Side-chain edits in a minibinder against an Alkalimarinus PilZ domain-containing protein

A phenylalanine on a β-strand marks the chosen site on the target, a PilZ domain-containing protein from Alkalimarinus. It shares the site with methionines, other nonpolar residues and a few aspartates, which a 91-residue minibinder faces with helices 1 and 3. All structures, gains, losses and neutral effects described here are computed, not measured.

Target sequence: MPLAAEKRKHPRIKVSFDVEVRHPLNGVAHYQTRDMSDTGMFVISKASEIVAQEGEIVRVLIETASFVEPMTVDMRVVRHTSDGKALSFI

Starting binder sequence: SPEYRKARMNEAQREAFKVLSKIYLKELAKAKEEGEEKVDEDEVERRAFPLLRKLAREKFPDLFPPSTPEDEVNEFALSMIRVFNILARRQ

The two are predicted to dock like this:
Amino acid sequence: MPLAAEKRKHPRIKVSFDVEVRHPLNGVAHYQTRDMSDTGMFVISKASEIVAQEGEIVRVLIETASFVEPMTVDMRVVRHTSDGKALSFI
Amino acid sequence: SPEYRKARMNEAQREAFKVLSKIYLKELAKAKEEGEEKVDEDEVERRAFPLLRKLAREKFPDLFPPSTPEDEVNEFALSMIRVFNILARRQ
């Protein structure tokens, strides 16, 4: 089944949402997304802005209009880069 | 200004999510009533697509002036639907 897995590319959708990334112990940071796919998202941040380490799980709040219950998803920090952070859905 | 355009695009995306949330919740209620495990995301798309195109043109003509190609407006609507469904299925 390796061919089936390799054939499934998850297109990256360029979107710019405000998100709140919450670490259970270290607090919150606010970012904007650069893109998103079926497997995760990339958020724009400074390299020095680290709330959660690679491999840790964070709760991501998608900030929407005030009268709709906010969407939240748990995500794993995959990688820090100079431009931001890659997060994957769990 | 780039800052202004970014703020307007963020607002357009928030408004799109409001439209999608209302449609998704109706489809979720239908799924629950029918004993289905999953929301019909194709129906969400079918119902949302024209509304999101209308939203873009009518409420955000600064981002989507009349000269904007239809493909660009369609891409905005479809991108919002796809992003929303990705997030909503994980709620």

Every edit is in the binder. Each mutant is made from, and compared with, the best design so far, called the reference, which is initially the starting binder.

The R14M/R90L mutant is examined for binding, and the prediction is a loss relative to the reference. Methionine in helix 1 cannot keep the arginine's salt bridge to target D18, while leucine in helix 3 still rests against target V73 and F89. The binder also shifts, drawing its V83 off target F17. The missing charge pair may contribute, but the edits are not tested separately.

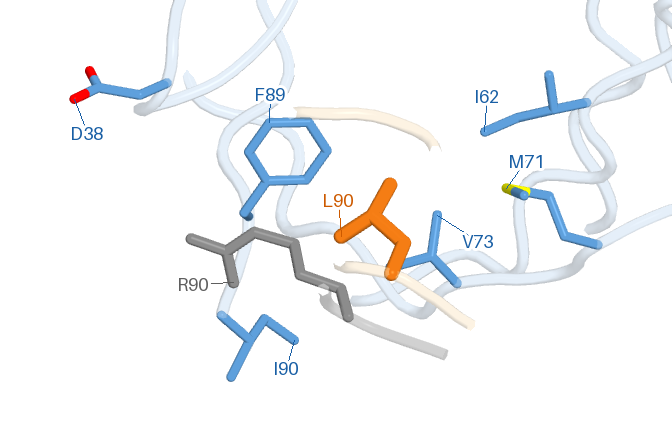
R90L, with the old side chain gray, the new one orange, and target residues including D38, V73 and F89 blue. In every panel, a dashed line is a polar contact in that particular model; some don't hold up in repeat predictions, and the text doesn't count them.

The predicted binding outcome for K18R, compared with the reference, is a wash. Both long, positive side chains reach from helix 1 to target A65. Binder S21 and K22 pick up contacts with target V68 and F67, respectively, without evident benefit, and lysine stays.

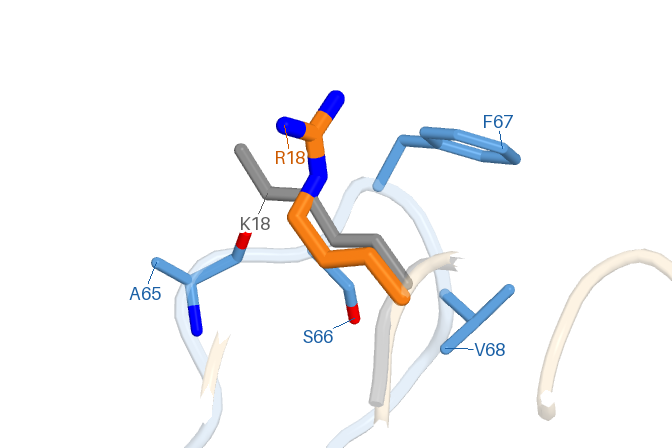
K18R beside target A65, S66, F67 and V68.

As a mutant of the reference, V83A is predicted to be a stronger binder. Valine in helix 3 touches target I13, V15, F17 and M36, whereas alanine keeps only F17. Elsewhere, binder N10 gains a hydrogen bond to target D18. Alanine favors a helix more than β-branched valine does and may seat more easily against the strands, which could outweigh the lost contacts. V83A is carried forward.

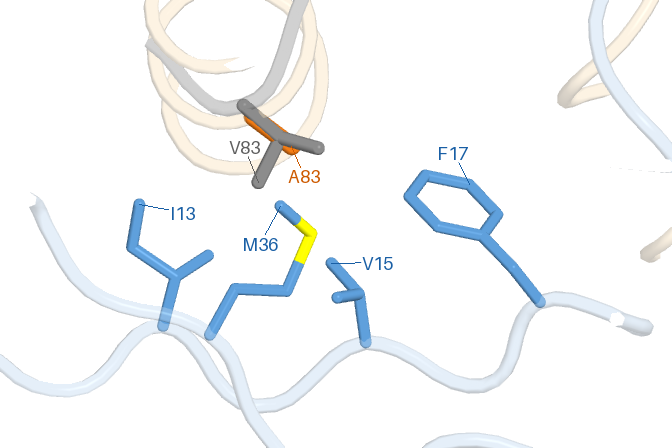
V83A with target I13, V15, F17 and M36.

With F17L and Q91L, the binder is expected to bind far more weakly than the reference. Leucine at position 17 of helix 1 still meets target F17 but trades A65 and M71 for T64. At the binder's C-terminus, leucine keeps target M71 but loses F67, and its side chain cannot replace glutamine's hydrogen bond to the target T72 backbone. Either edit could be responsible.

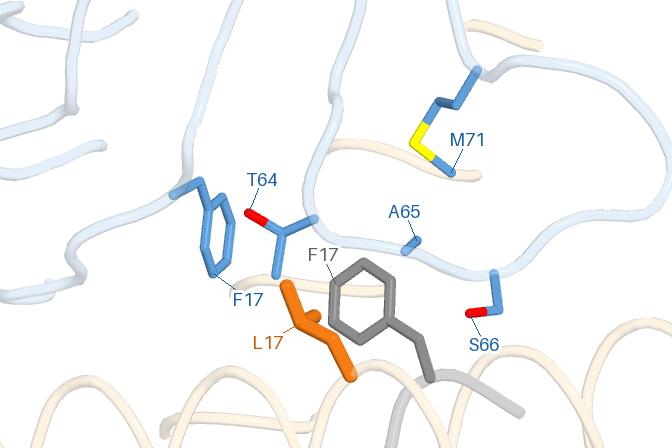
F17L among target F17, T64, A65 and M71.

For F17M/I86Y, the modelled result is a loss of binding relative to the reference. The flexible methionine holds target F17 but no longer reaches A65 or M71. Tyrosine in helix 3 adds a hydrogen bond to the target P11 backbone while giving up isoleucine's contact with F89. The new bond apparently does not repay the thinner nonpolar packing.

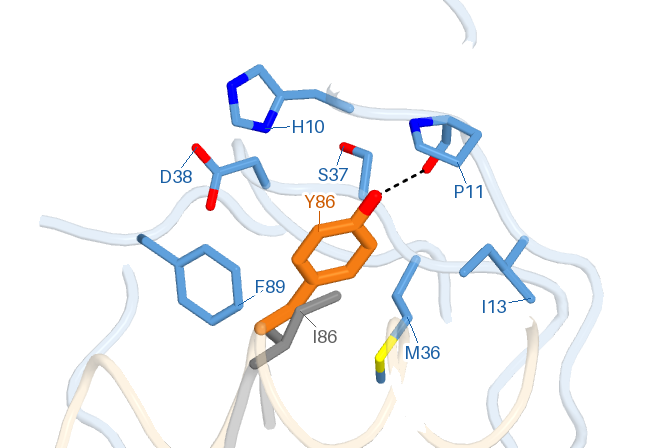
I86Y with target P11, M36, S37, D38 and F89.

Against the reference, the computed outcome for A16S is essentially unchanged binding. Neither alanine nor serine at this helix 1 position makes a lasting contact with the target, so the added hydroxyl has no obvious partner across the interface. The edit is not kept.

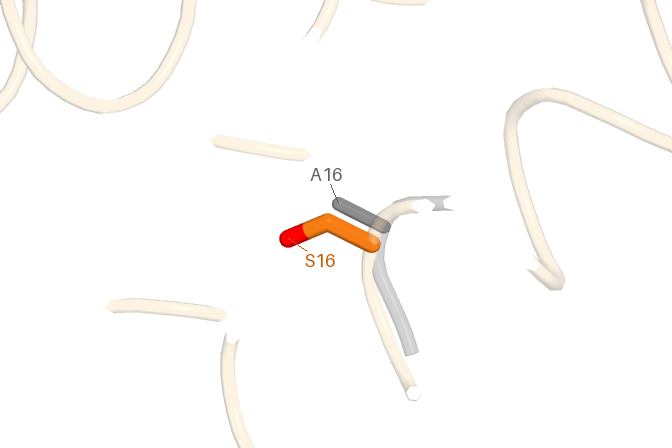
A16S, with no target residue near enough to be drawn.

The Q13F/F84M mutant is a weaker predicted binder than the reference. In helix 1, the new ring lies against target V15 and S16, leaving F17, which glutamine touches. Methionine in helix 3 retains target M71 but loses F67. Binder F17 also comes away from target F17 and M71, suggesting a loosened hydrophobic center that new polar contacts from binder N10 and R14 do not offset.

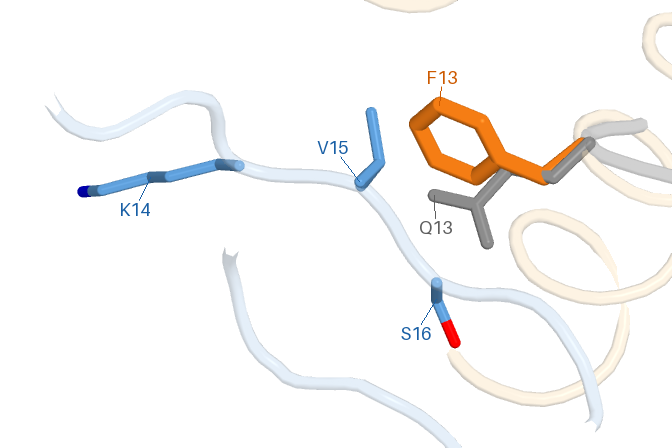
Q13F near target K14, V15 and S16, with the old binder superposed on the new pose.

With S79T, the binder is predicted to bind more weakly than the reference. Serine in helix 3 only grazes target I13, K14 and V15, while threonine settles against I13. Meanwhile, binder M80 loses target F17, and binder F17 loses target M71. The extra methyl group may buy a peripheral contact at the expense of central ones in this background.

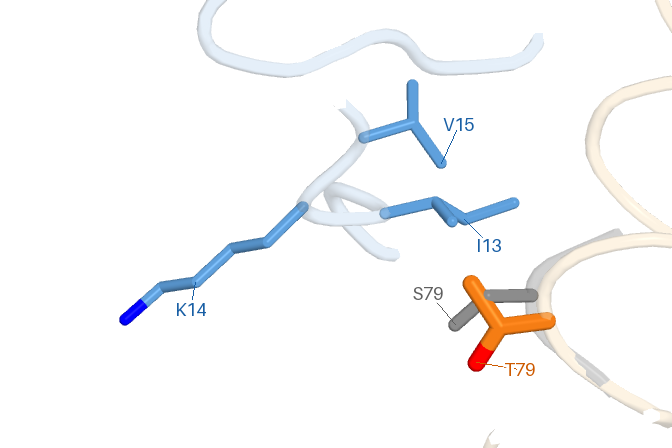
S79T beside target I13, K14 and V15.

Binding is modelled for F84M/L87F, and the result is a large loss relative to the reference. Binder L87 in helix 3 sits among target M36, I62 and M71, and phenylalanine extends further, to M41 and V73. However, position 84 again loses target F67, and binder F17 loses target M71. The larger ring may crowd its pocket, although its effect is not isolated.

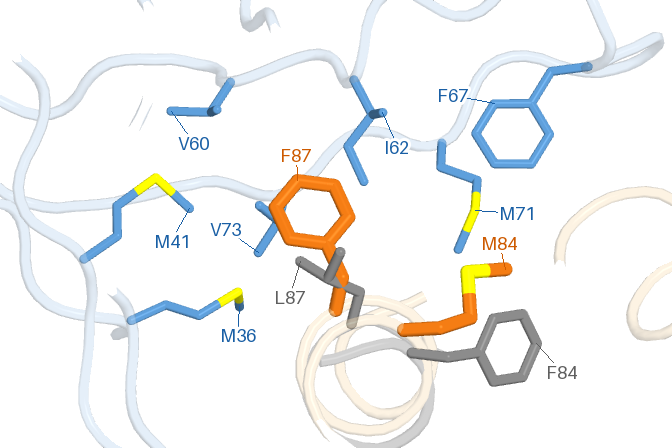
L87F and F84M with target M36, M41, I62, F67, M71 and V73.

The predicted binding outcome for Q13K/P66E, with the reference as the point of comparison, is a gain. Lysine keeps the contact with target F17, adds T64 and forms a hydrogen bond to the S16 backbone, as suits a long hydrocarbon stem with a polar tip. Binder position 66, in a loop, has no persistent target contact before or after. The contacts point toward Q13K, but an indirect effect of P66E cannot be excluded. Both edits join V83A in the reference.

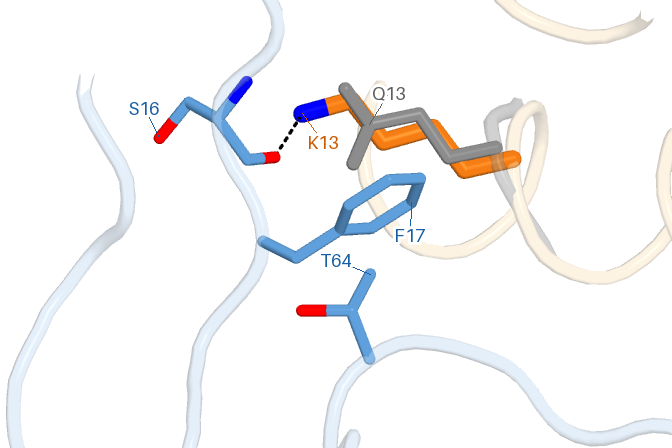
Q13K with target S16, F17 and T64.

As a mutant of this new reference, L87Y/R90Q is computed to be a far weaker binder. Tyrosine hydrogen-bonds to the target M71 backbone but leaves M36, and glutamine lacks arginine's hydrogen bond to the target D38 backbone. Binder Y24 and L25 also lose hold of target F67. A bulky polar ring may fit the nonpolar pocket poorly, and removing the arginine may add to the cost.

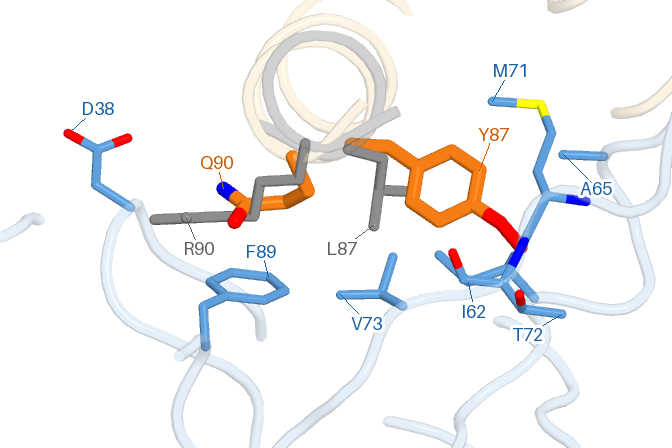
L87Y and R90Q with target D38, I62, M71, V73 and F89.

With N10Q and F17Y, the binder is expected to bind much more weakly than the reference. Position 10 in helix 1 exchanges its contact with target T64 for a hydrogen bond to D18. Tyrosine keeps target M71 but moves from F17 and A65 to T64 and V68. The binder shifts, and its K13 loses target F17 and T64, suggesting that helix 1 is less well seated.

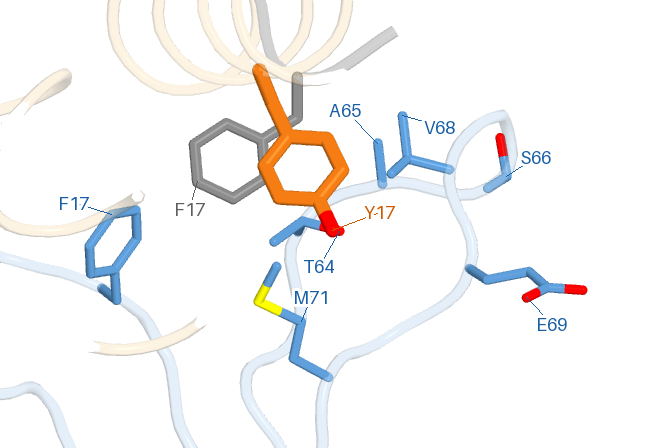
F17Y among target F17, T64, A65, V68 and M71.

F17Y is also examined alone, and the prediction is a large loss of binding relative to the reference. The ring stays with target A65 and M71 but loses F17, while binder Y24 and L25 part from target F67. An added hydroxyl is thus enough to do the damage, plausibly because it lengthens the ring and puts a polar tip into nonpolar surroundings.

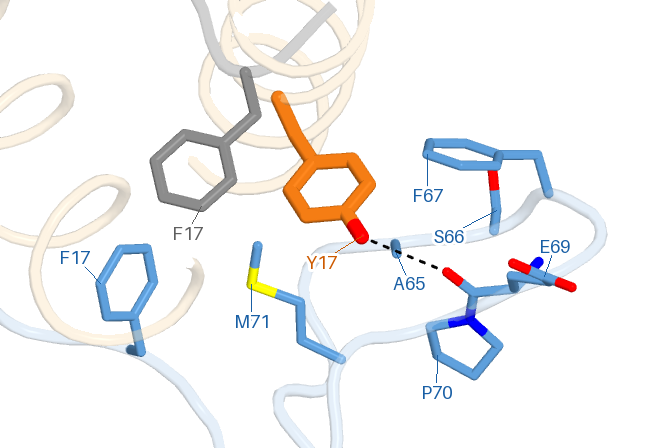
F17Y with target F17, A65, F67 and M71.

For K13S/L87F, the computed binding outcome against the reference is a loss. Serine preserves the hydrogen bond to the target S16 backbone but falls short of T64. Phenylalanine adds target F17, M41, V60 and V73 to leucine's partners, yet binder F17 loses target A65 and M71. Both L87F mutants separate binder F17 from target M71, hinting that bulk here disturbs nearby packing.

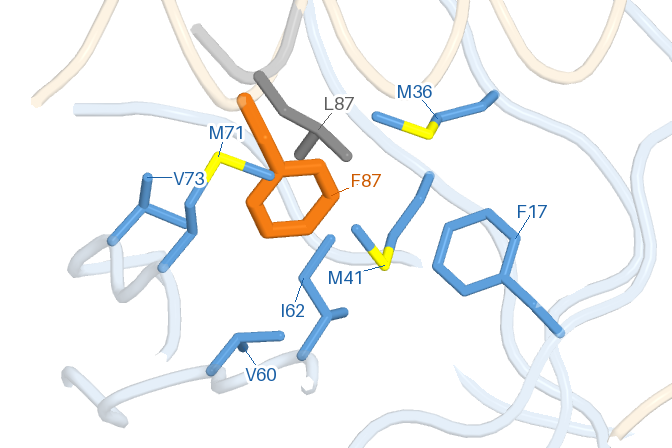
L87F among target F17, M36, M41, V60, I62 and M71.

As a mutant of the current reference, which now includes Q13K and P66E, S79T is predicted to be about as effective a binder. Threonine touches target V15 where serine merely brushes I13 and K14. Binder M80 again loses target F17, but this time binder F17 keeps target M71, which may explain the milder result. Serine is retained.

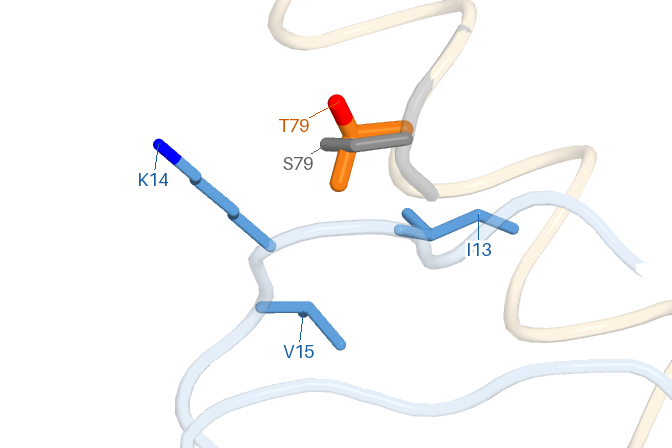
S79T with target I13, K14 and V15.

With R82D and I86W, both in helix 3, the binder is modelled to bind more weakly than the reference. Position 82 leaves target I13 for a salt bridge with R8, which binder E45 also engages. Tryptophan gains target I13 and D38 but, like tyrosine earlier, loses F89. The salt bridge from binder R89 to target D38 also breaks, so the new charge pairs seem a poor trade.

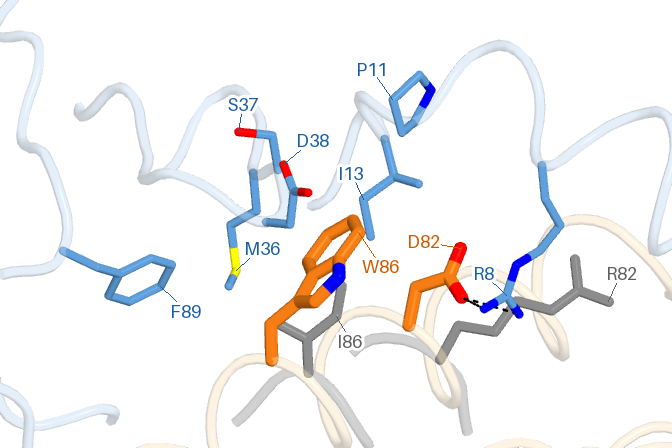
I86W and R82D with target R8, I13, M36, D38 and F89.

Binding is examined for F17S, and the predicted result is parity with the reference. Serine gives up target F17 and M71, keeps A65 and hydrogen-bonds to the S66 backbone, as binder S21 now does too. These bonds to the target loop may compensate for the missing ring, an option that the leucine and methionine side chains lack. Phenylalanine remains in the reference.

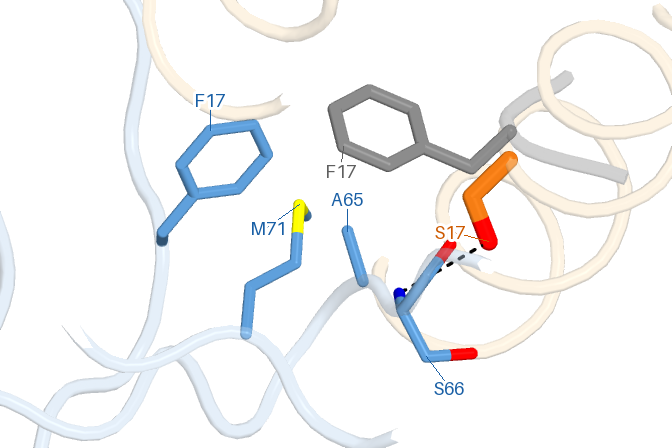
F17S with target F17, A65, S66 and M71.

The predicted binding outcome for A83G/R90S, compared with the reference, is a large loss. Glycine scarcely reaches target F17, on which alanine rests, and may also destabilize helix 3. Serine stays near target F89 but lacks the hydrogen bond to the D38 backbone. How the cost divides between the edits is unresolved.

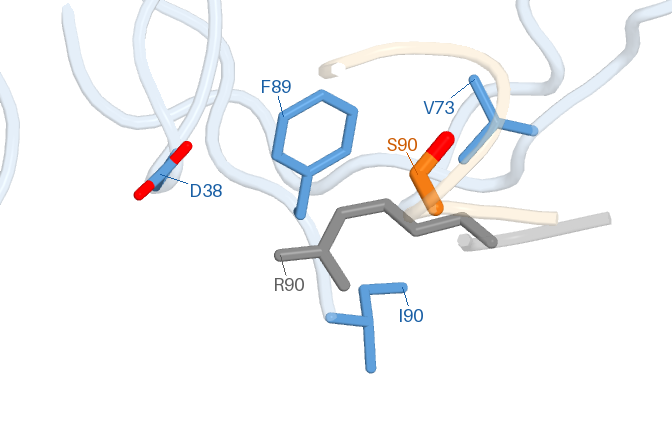
R90S with target D38, V73, F89 and I90.

The best design overall carries Q13K, P66E and V83A. Its predicted binding is far better than that of the starting binder, and its interface is modelled with confidence.

Final binder sequence: SPEYRKARMNEAKREAFKVLSKIYLKELAKAKEEGEEKVDEDEVERRAFPLLRKLAREKFPDLFPESTPEDEVNEFALSMIRAFNILARRQ

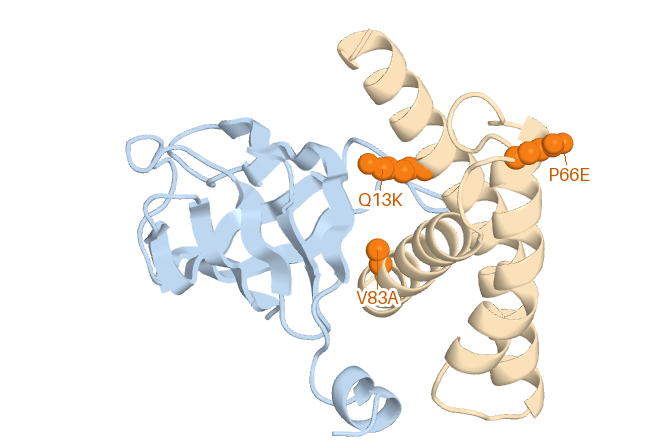
The whole final complex, with the target pale blue, the binder pale orange, and side chains that differ from the start as orange spheres.

The predictions favor a binder that covers target F17, M36, I62, M71 and F89 with nonpolar side chains of modest size. On binder helix 3, this means alanine rather than valine at 83, isoleucine at 86 and leucine at 87, alongside M80 and the F84 ring against target F67. Every mutant with an aromatic residue at 86 or 87, methionine at 84 or glycine at 83 fares worse, though each carries a second edit. More contacts do not by themselves mean stronger predicted binding.

On binder helix 1, the favored design has lysine at 13, spanning target S16, F17 and T64, with Y24 and L25 against target F67. Binder position 17 accepts either phenylalanine or a serine that bonds to the target loop. Tyrosine there is the clearest thing to avoid, and leucine and methionine appear only in losing pairs. At the binder's C-terminal end, the predictions favor keeping long polar side chains, with R89 and R90 engaging target D38 and Q91 reaching the target T72 backbone.